User: How can a small helical binder grip a surface where exposed hydrocarbon and tryptophan rings lie among arginines and polar backbone groups? My target is a DNA primase/polymerase bifunctional N-terminal domain-containing protein from Kutzneria, possibly just one domain of it.

Target: MPEHESAQKRRAHDAACDYAHLAGWRLVPGATWDGARYTRGHAALPATELEPLFSKPTNNFRRVNAWWNVAPYAVLAPTGEQFDVISAPLVLGVAATRTGPLLRSIAPVSLSPERMRFLVTPGVPLHPELPGVELISTGSFTPLPPTRVPGGALTWWISPKWTDWRPGDPLAVQAALWEAAQSWGALQCSPS

Starting minibinder: DELDLEEELLEDYFNLIRIFKKAMKRYGPKNPEISKFFKEQFEHKINEYKERLKKIKKRKKEE

Predicted structure:
Amino acid sequence: MPEHESAQKRRAHDAACDYAHLAGWRLVPGATWDGARYTRGHAALPATELEPLFSKPTNNFRRVNAWWNVAPYAVLAPTGEQFDVISAPLVLGVAATRTGPLLRSIAPVSLSPERMRFLVTPGVPLHPELPGVELISTGSFTPLPPTRVPGGALTWWISPKWTDWRPGDPLAVQAALWEAAQSWGALQCSPS
Amino acid sequence: DELDLEEELLEDYFNLIRIFKKAMKRYGPKNPEISKFFKEQFEHKINEYKERLKKIKKRKKEE
Repeated sequence: MPEHESAQKRRAHDAACDYAHLAGWRLVPGATWDGARYTRGHAALPATELEPLFSKPTNNFRRVNAWWNVAPYAVLAPTGEQFDVISAPLVLGVAATRTGPLLRSIAPVSLSPERMRFLVTPGVPLHPELPGVELISTGSFTPLPPTRVPGGALTWWISPKWTDWRPGDPLAVQAALWEAAQSWGALQCSPS
Repeated sequence: DELDLEEELLEDYFNLIRIFKKAMKRYGPKNPEISKFFKEQFEHKINEYKERLKKIKKRKKEE
């Protein structure tokens, strides 16, 4: 429906402009998920990956405004410079947000049906024994809300507006994920 | 301006419910305790959105 696509474009446009203007985040448009495949790509993208469609990320407001005035592109940010992303399984991520480390030091968190993505200060390696947890950093991109991905559109669980557009503490995020993993491991010890 | 905010919150609210339903379908049958915790956390977040929407509607009515 043209009305539905227009609303999706407006939301992506408004979000991208806020990220570039208020946070100073560098962005680049990415392929759009249409419910079955990524579009404008010359080949289907993997379900969990997005393809940048233009040459260089920028936070230049006029460029960002022009880009998202055209279509409801994925809103991509390069990782490794302004923030890294710690990606966790959704259940583990939700549990982590309720632990002491993240209650004391909140981070921006987005979610999809499968993942929670924590935006964190870059440059800290990932602890090797966090189950299902991935670090997305230099040389990669992350989608930001309201980007559509397989399974649904990304939404903020904890908006970066609440963190004054600052990424969270990667050590606090990892401590929280570790704590959550230990708790759920204990719960899974019982035989059925 | 305030209409745009309400529309944005409604879409976030429905998307959150959509994500919750998909997640519960994936995890619901396998571990009742994890499912209960997950349901409780999502219901709490959804209620936050409901309260924000109620606040916006009250302000619009008073204007």

Advisor: It has to cover nonpolar surface while satisfying the polar groups it shields from water. This 63-residue binder presents two helices to the site. All structures and outcomes here are computed, with no measurement behind them.

User: What happens with the binder replacements E11H, I19T and K45L?

Advisor: They are predicted to destabilize the complex strongly. In the baseline, our best design so far, E11 pairs with target R11, I19 rests on target L111, S112 and P113, and K45 hydrogen-bonds to target W157's backbone. The variant cannot be placed reliably, so its contacts are unknown.

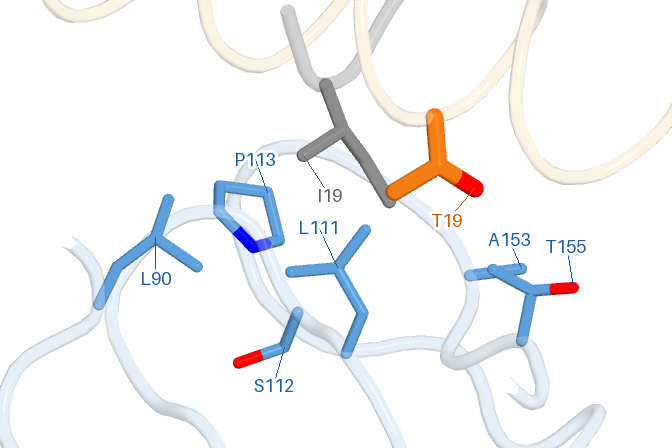
I19T near target L111, S112 and P113, with the old side chain gray, the new one orange and target residues blue. These views use one predicted model apiece and draw its polar contacts as dashes; the text follows the consensus of the predictions, so the two can differ.

User: And E11R, A23L and Y49G?

Advisor: Severe destabilization is predicted, with no dependable binding geometry. Arginine may repel target R11, while glycine may loosen the second helix. The original A23 only grazes target L90 and P113.

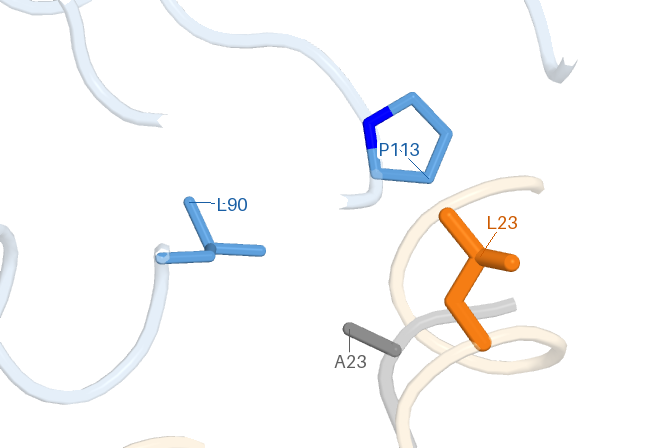
A23L, overlaid on the baseline pose, near target L90 and P113.

User: What about E11M, K22R and F42Y?

Advisor: This variant is predicted to destabilize the complex. Methionine touches target R11 without the salt bridge, and R22 loses lysine's hydrogen bond to target G151. Y42 leaves target L111 and W157, perhaps because its hydroxyl suits that nonpolar patch poorly.

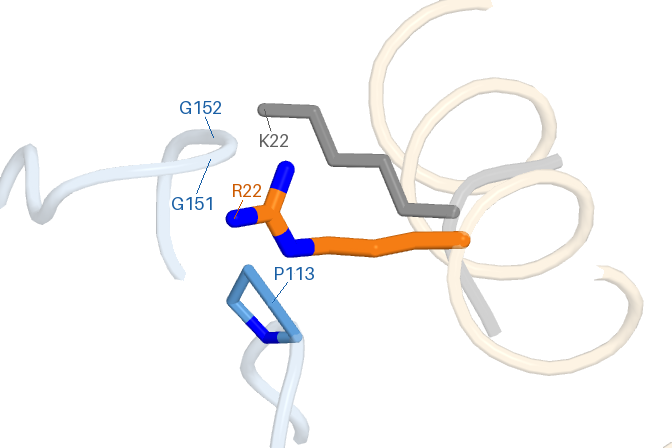
K22R beside target P113, G151 and G152.

User: How do E7T, N15E and K45V fare?

Advisor: They are expected to destabilize the complex greatly, and the pose is uncertain. They remove side chains making polar links: E7 to target R10, N15 to target A153 and T155, and K45 to target W157.

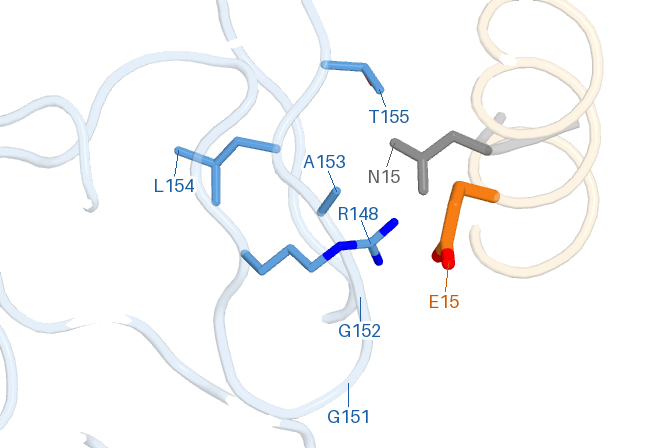
N15E near target A153, L154 and T155.

User: What of D4Y and N31Y, in the binder's loops?

Advisor: The prediction is a large destabilization, without a trustworthy pose. D4 has no lasting contact and N31 merely brushes target Q188, so the contacts don't explain it.

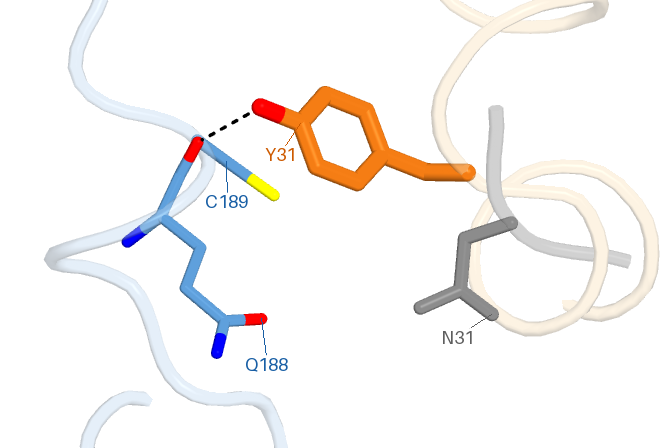
N31Y near target Q188 and C189.

User: And E11K, D12V and N31A?

Advisor: These are predicted to destabilize the complex sharply, leaving the binder's placement unresolved. D12 and N31 hardly reach the target, but lysine reverses the charge facing target R11, a possible cause.

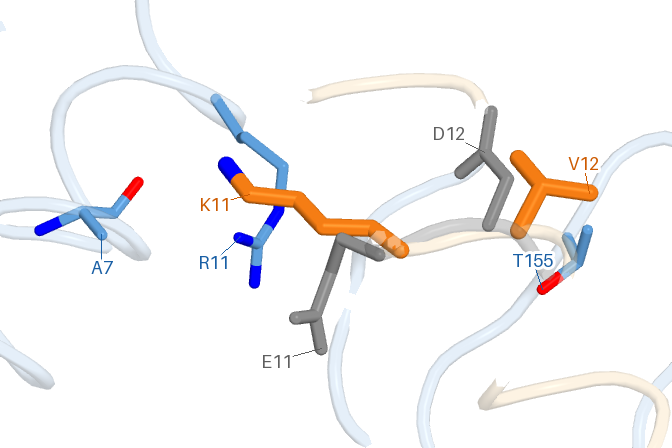
D12V and E11K, overlaid on the baseline pose, near target R11 and T155.

User: What do D4R, N15V and F37W do?

Advisor: Strong destabilization is expected, again with no reliable pose. Valine cannot make asparagine's side-chain hydrogen bonds, and tryptophan might crowd the spot where F37 meets target A95 and W184.

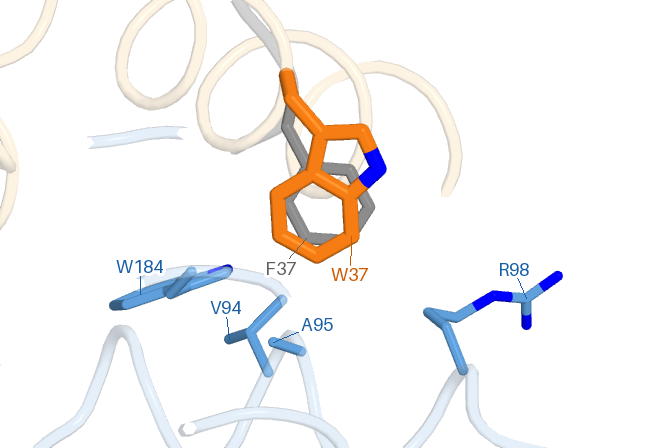
F37W among target V94, A95, R98 and W184.

User: How about E7Y, E11I and E33T?

Advisor: Together they are predicted to destabilize the complex. The salt bridges to target R10 and R11 disappear, although I11 still lies against the latter, and position 33 loses its packing with target L187.

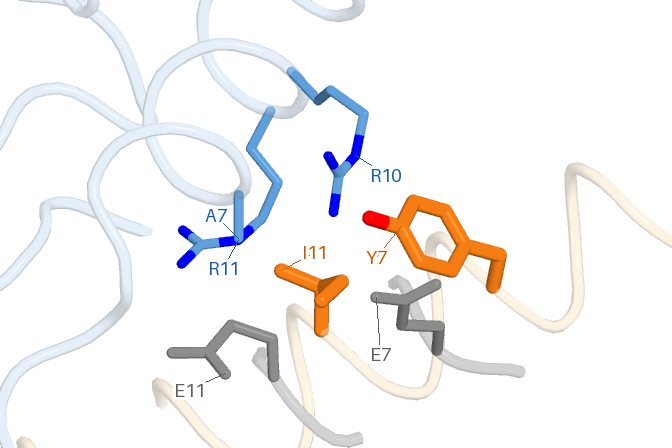
E11I and E7Y beside target R10 and R11.

User: And I19E, F37L and F42A?

Advisor: The complex is predicted to be heavily destabilized, with no clear pose. Glutamate brings charge to the patch around target L111, and alanine probably cannot span target L111 and W157 as F42 does.

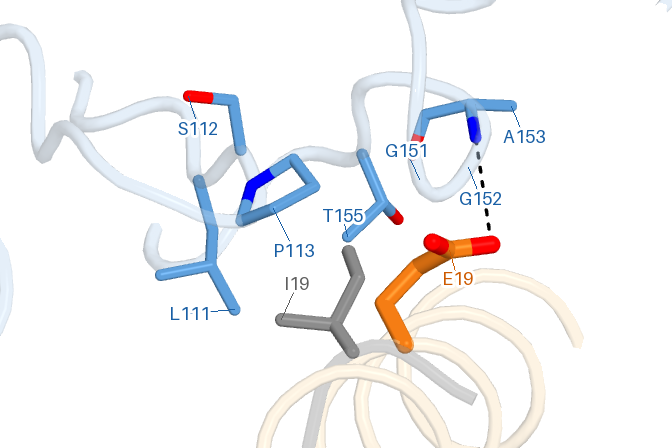
I19E near target L111, S112 and P113.

User: What about E11F with K22R?

Advisor: This pair is predicted to stabilize the complex and becomes the baseline. On the first helix, F11 gives up the salt bridge but still packs against target R11, adding target E3 and A153. A broad ring can cover arginine's flat face and nearby hydrocarbon, which may repay the lost charge pair. R22 stays against target P113 and G151 without lysine's hydrogen bond, and binder I34 loses target V91.

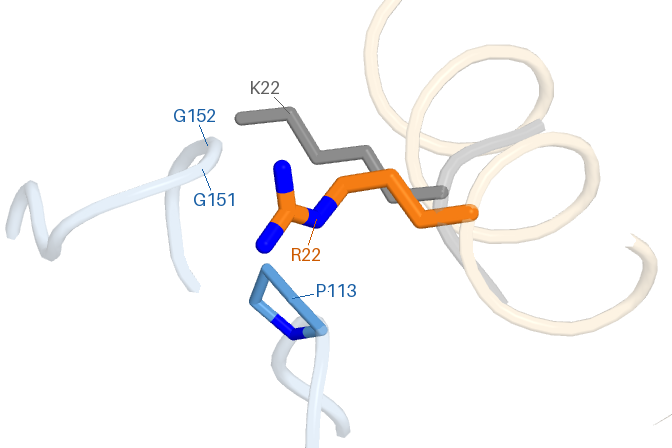
K22R near target P113, G151 and G152.

User: How do E8Y, R18V and F42Y compare with that?

Advisor: They are predicted to destabilize the complex substantially. Y8 gains packing and a hydrogen bond with target D14, and position 18 remains peripheral. Y42 again loses target L111 and W157, which casts suspicion on its hydroxyl, even though binder F20 now reaches that tryptophan.

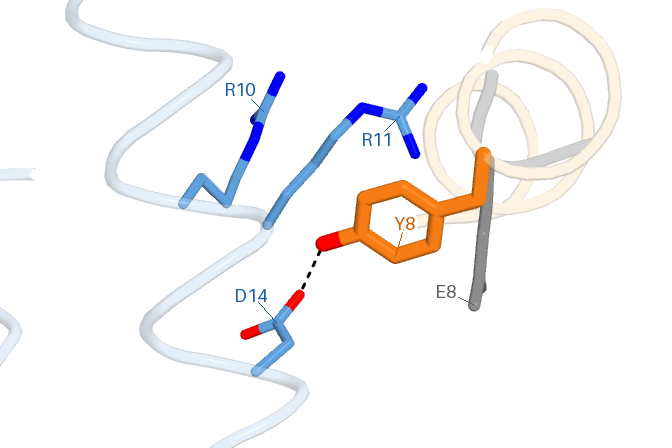
E8Y beside target R10, R11 and D14.

User: And F11E with E48V?

Advisor: Destabilization is predicted. E11 keeps target R11 but loses target E3 and A153, while position 48 has little contact either way. New salt bridges, from D12 to target R11 and R22 to target E114, apparently don't compensate. This supports phenylalanine at 11 without isolating it.

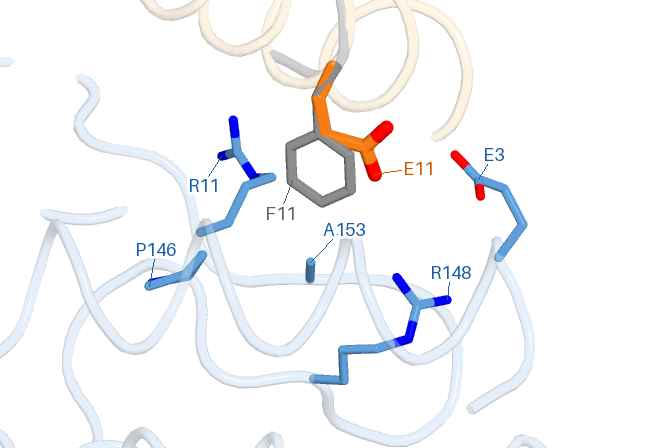
F11E near target E3, R11 and A153.

User: What happens with L16I, I19Y and F38L?

Advisor: They are expected to stabilize the complex, and all carry forward. Y19 keeps isoleucine's partners, adds target T155 and hydrogen-bonds to target A153's backbone, a bond binder N15 gives up. Tyrosine plausibly suits this boundary, offering a ring to the nonpolar surface and a hydroxyl to the backbone. Binder E8 also gains a salt bridge with target K161, whereas positions 16 and 38 lose packing with target W157 and L90, respectively. No replacement can take sole credit.

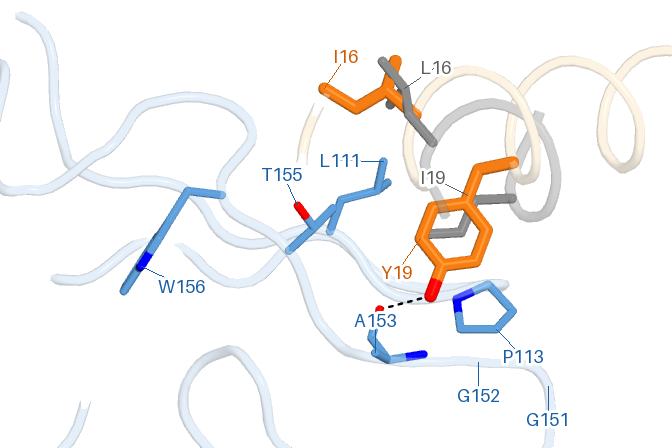
I19Y and L16I near target L111, P113, A153 and T155.

User: What about D12Q, A23L and Q41A?

Advisor: The prediction is a stabilized complex, making this the baseline. Q12 trades a hydrogen bond with target T155 for packing on target W156. L23 settles against target L90, which alanine scarcely reaches. A41 retains contact with target R98 but loses the hydrogen bond to it and the packing on target V94, while binder F37 gains target R98. Better nonpolar coverage may explain the gain. A23L also appears in an earlier, destabilizing variant, so a group's outcome need not apply to each member.

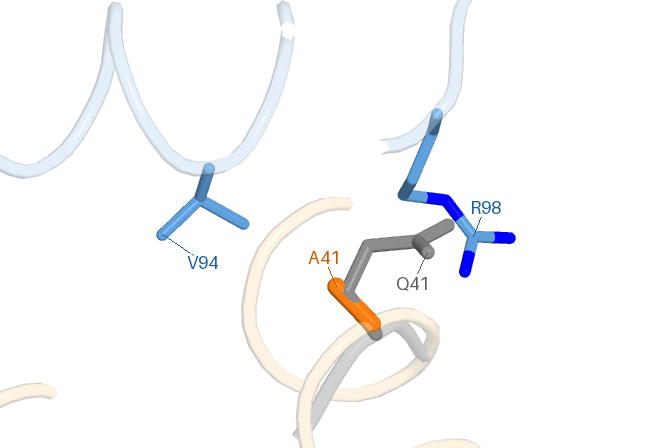
Q41A beside target V94 and R98.

User: And Q12H, Y19H and K45S?

Advisor: They are predicted to destabilize the complex greatly. H19 keeps the bond to target A153 but no longer covers target T155, and the short S45 loses the backbone bond to target W157. H12 swaps packing on target W156 for a hydrogen bond to target T155. Reduced reach at 19 and 45 may matter.

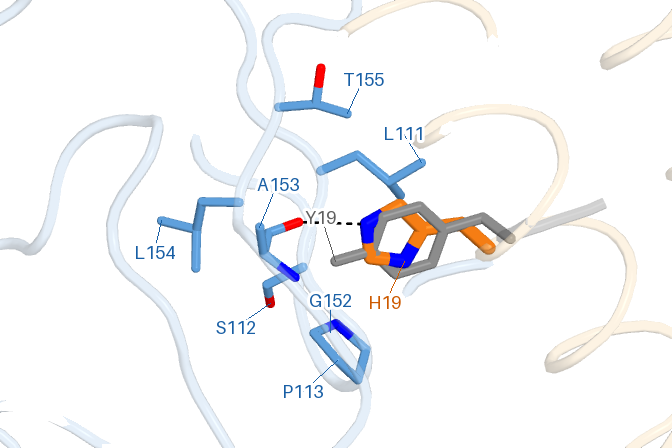
Y19H near target L111, P113, A153 and T155.

User: How do E7D, P29K and E33P fare?

Advisor: Predicted stability is essentially unchanged, so the baseline stays. The shorter D7 loses the salt bridge to target R10, suggesting that link is dispensable here. Position 29 makes no steady contact, and P33 only skims target L187.

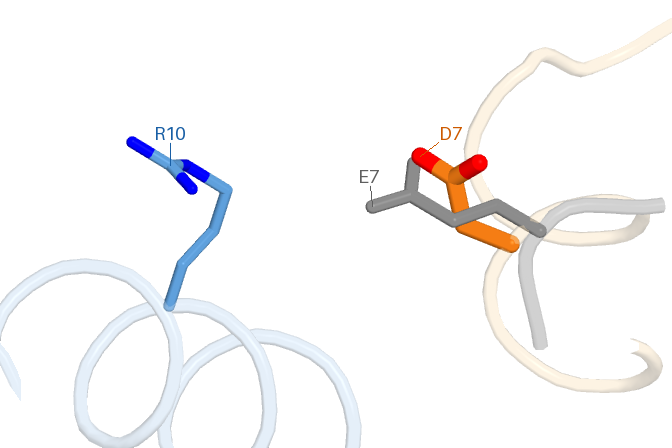
E7D near target R10.

User: What about E33N and I34E?

Advisor: A large destabilization is predicted. N33 just brushes target L187, while E34 stays against target W184 and adds a hydrogen bond to target Q188. Those contacts don't explain the loss, though stripping water from a carboxylate beside the ring could be costly.

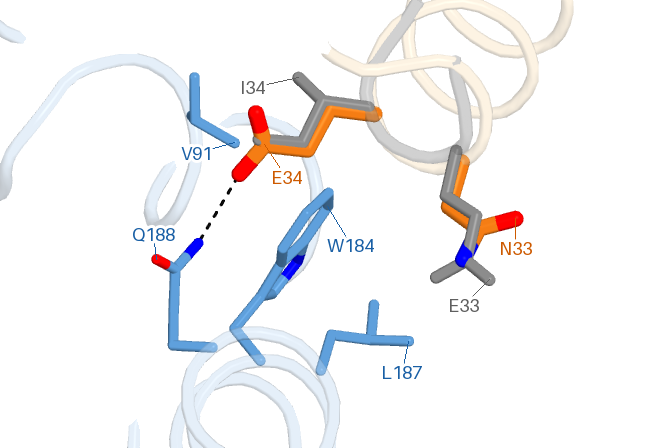
I34E and E33N near target W184, L187 and Q188.

User: Which design comes out best overall?

Advisor: The one carrying E11F, D12Q, L16I, I19Y, K22R, A23L, F38L and Q41A. It is predicted to form a far more stable complex than the starting design, with a confidently modelled interface.

Final design: DELDLEEELLFQYFNIIRYFKRLMKRYGPKNPEISKFLKEAFEHKINEYKERLKKIKKRKKEE

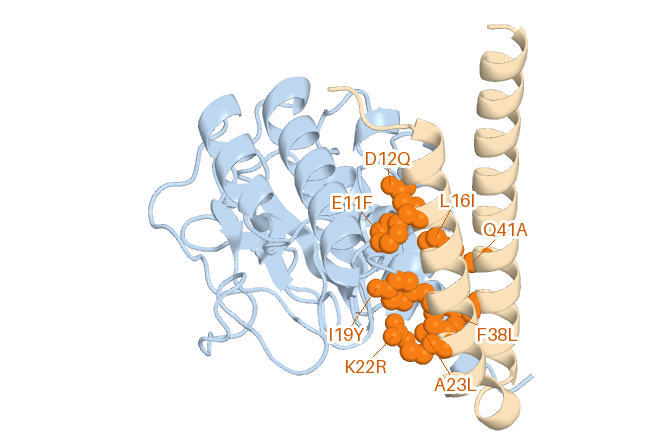
The whole final complex, with the target pale blue, the binder pale orange and side chains that differ from the start as orange spheres.

User: So what does this target want from a binder?

Advisor: The predictions favor broad nonpolar coverage with hydrogen bonds to exposed backbone, though individual preferences are inferred from grouped replacements. On the first helix, that means phenylalanine at 11 against target R11 and A153, tyrosine at 19 spanning target L111, P113 and T155 while bonding to A153, and leucine at 23 on target L90. A long basic side chain at 22 can reach target G151's backbone.

On the second helix, they favor hydrophobic residues at 34, 37 and 38 over target V91, V94, A95 and W184, phenylalanine at 42 against target L111 and W157, and lysine at 45 for that tryptophan's backbone. They argue against acids at 19 or 34, positive charge at 11, tyrosine or alanine at 42, and shorter, uncharged side chains at 45.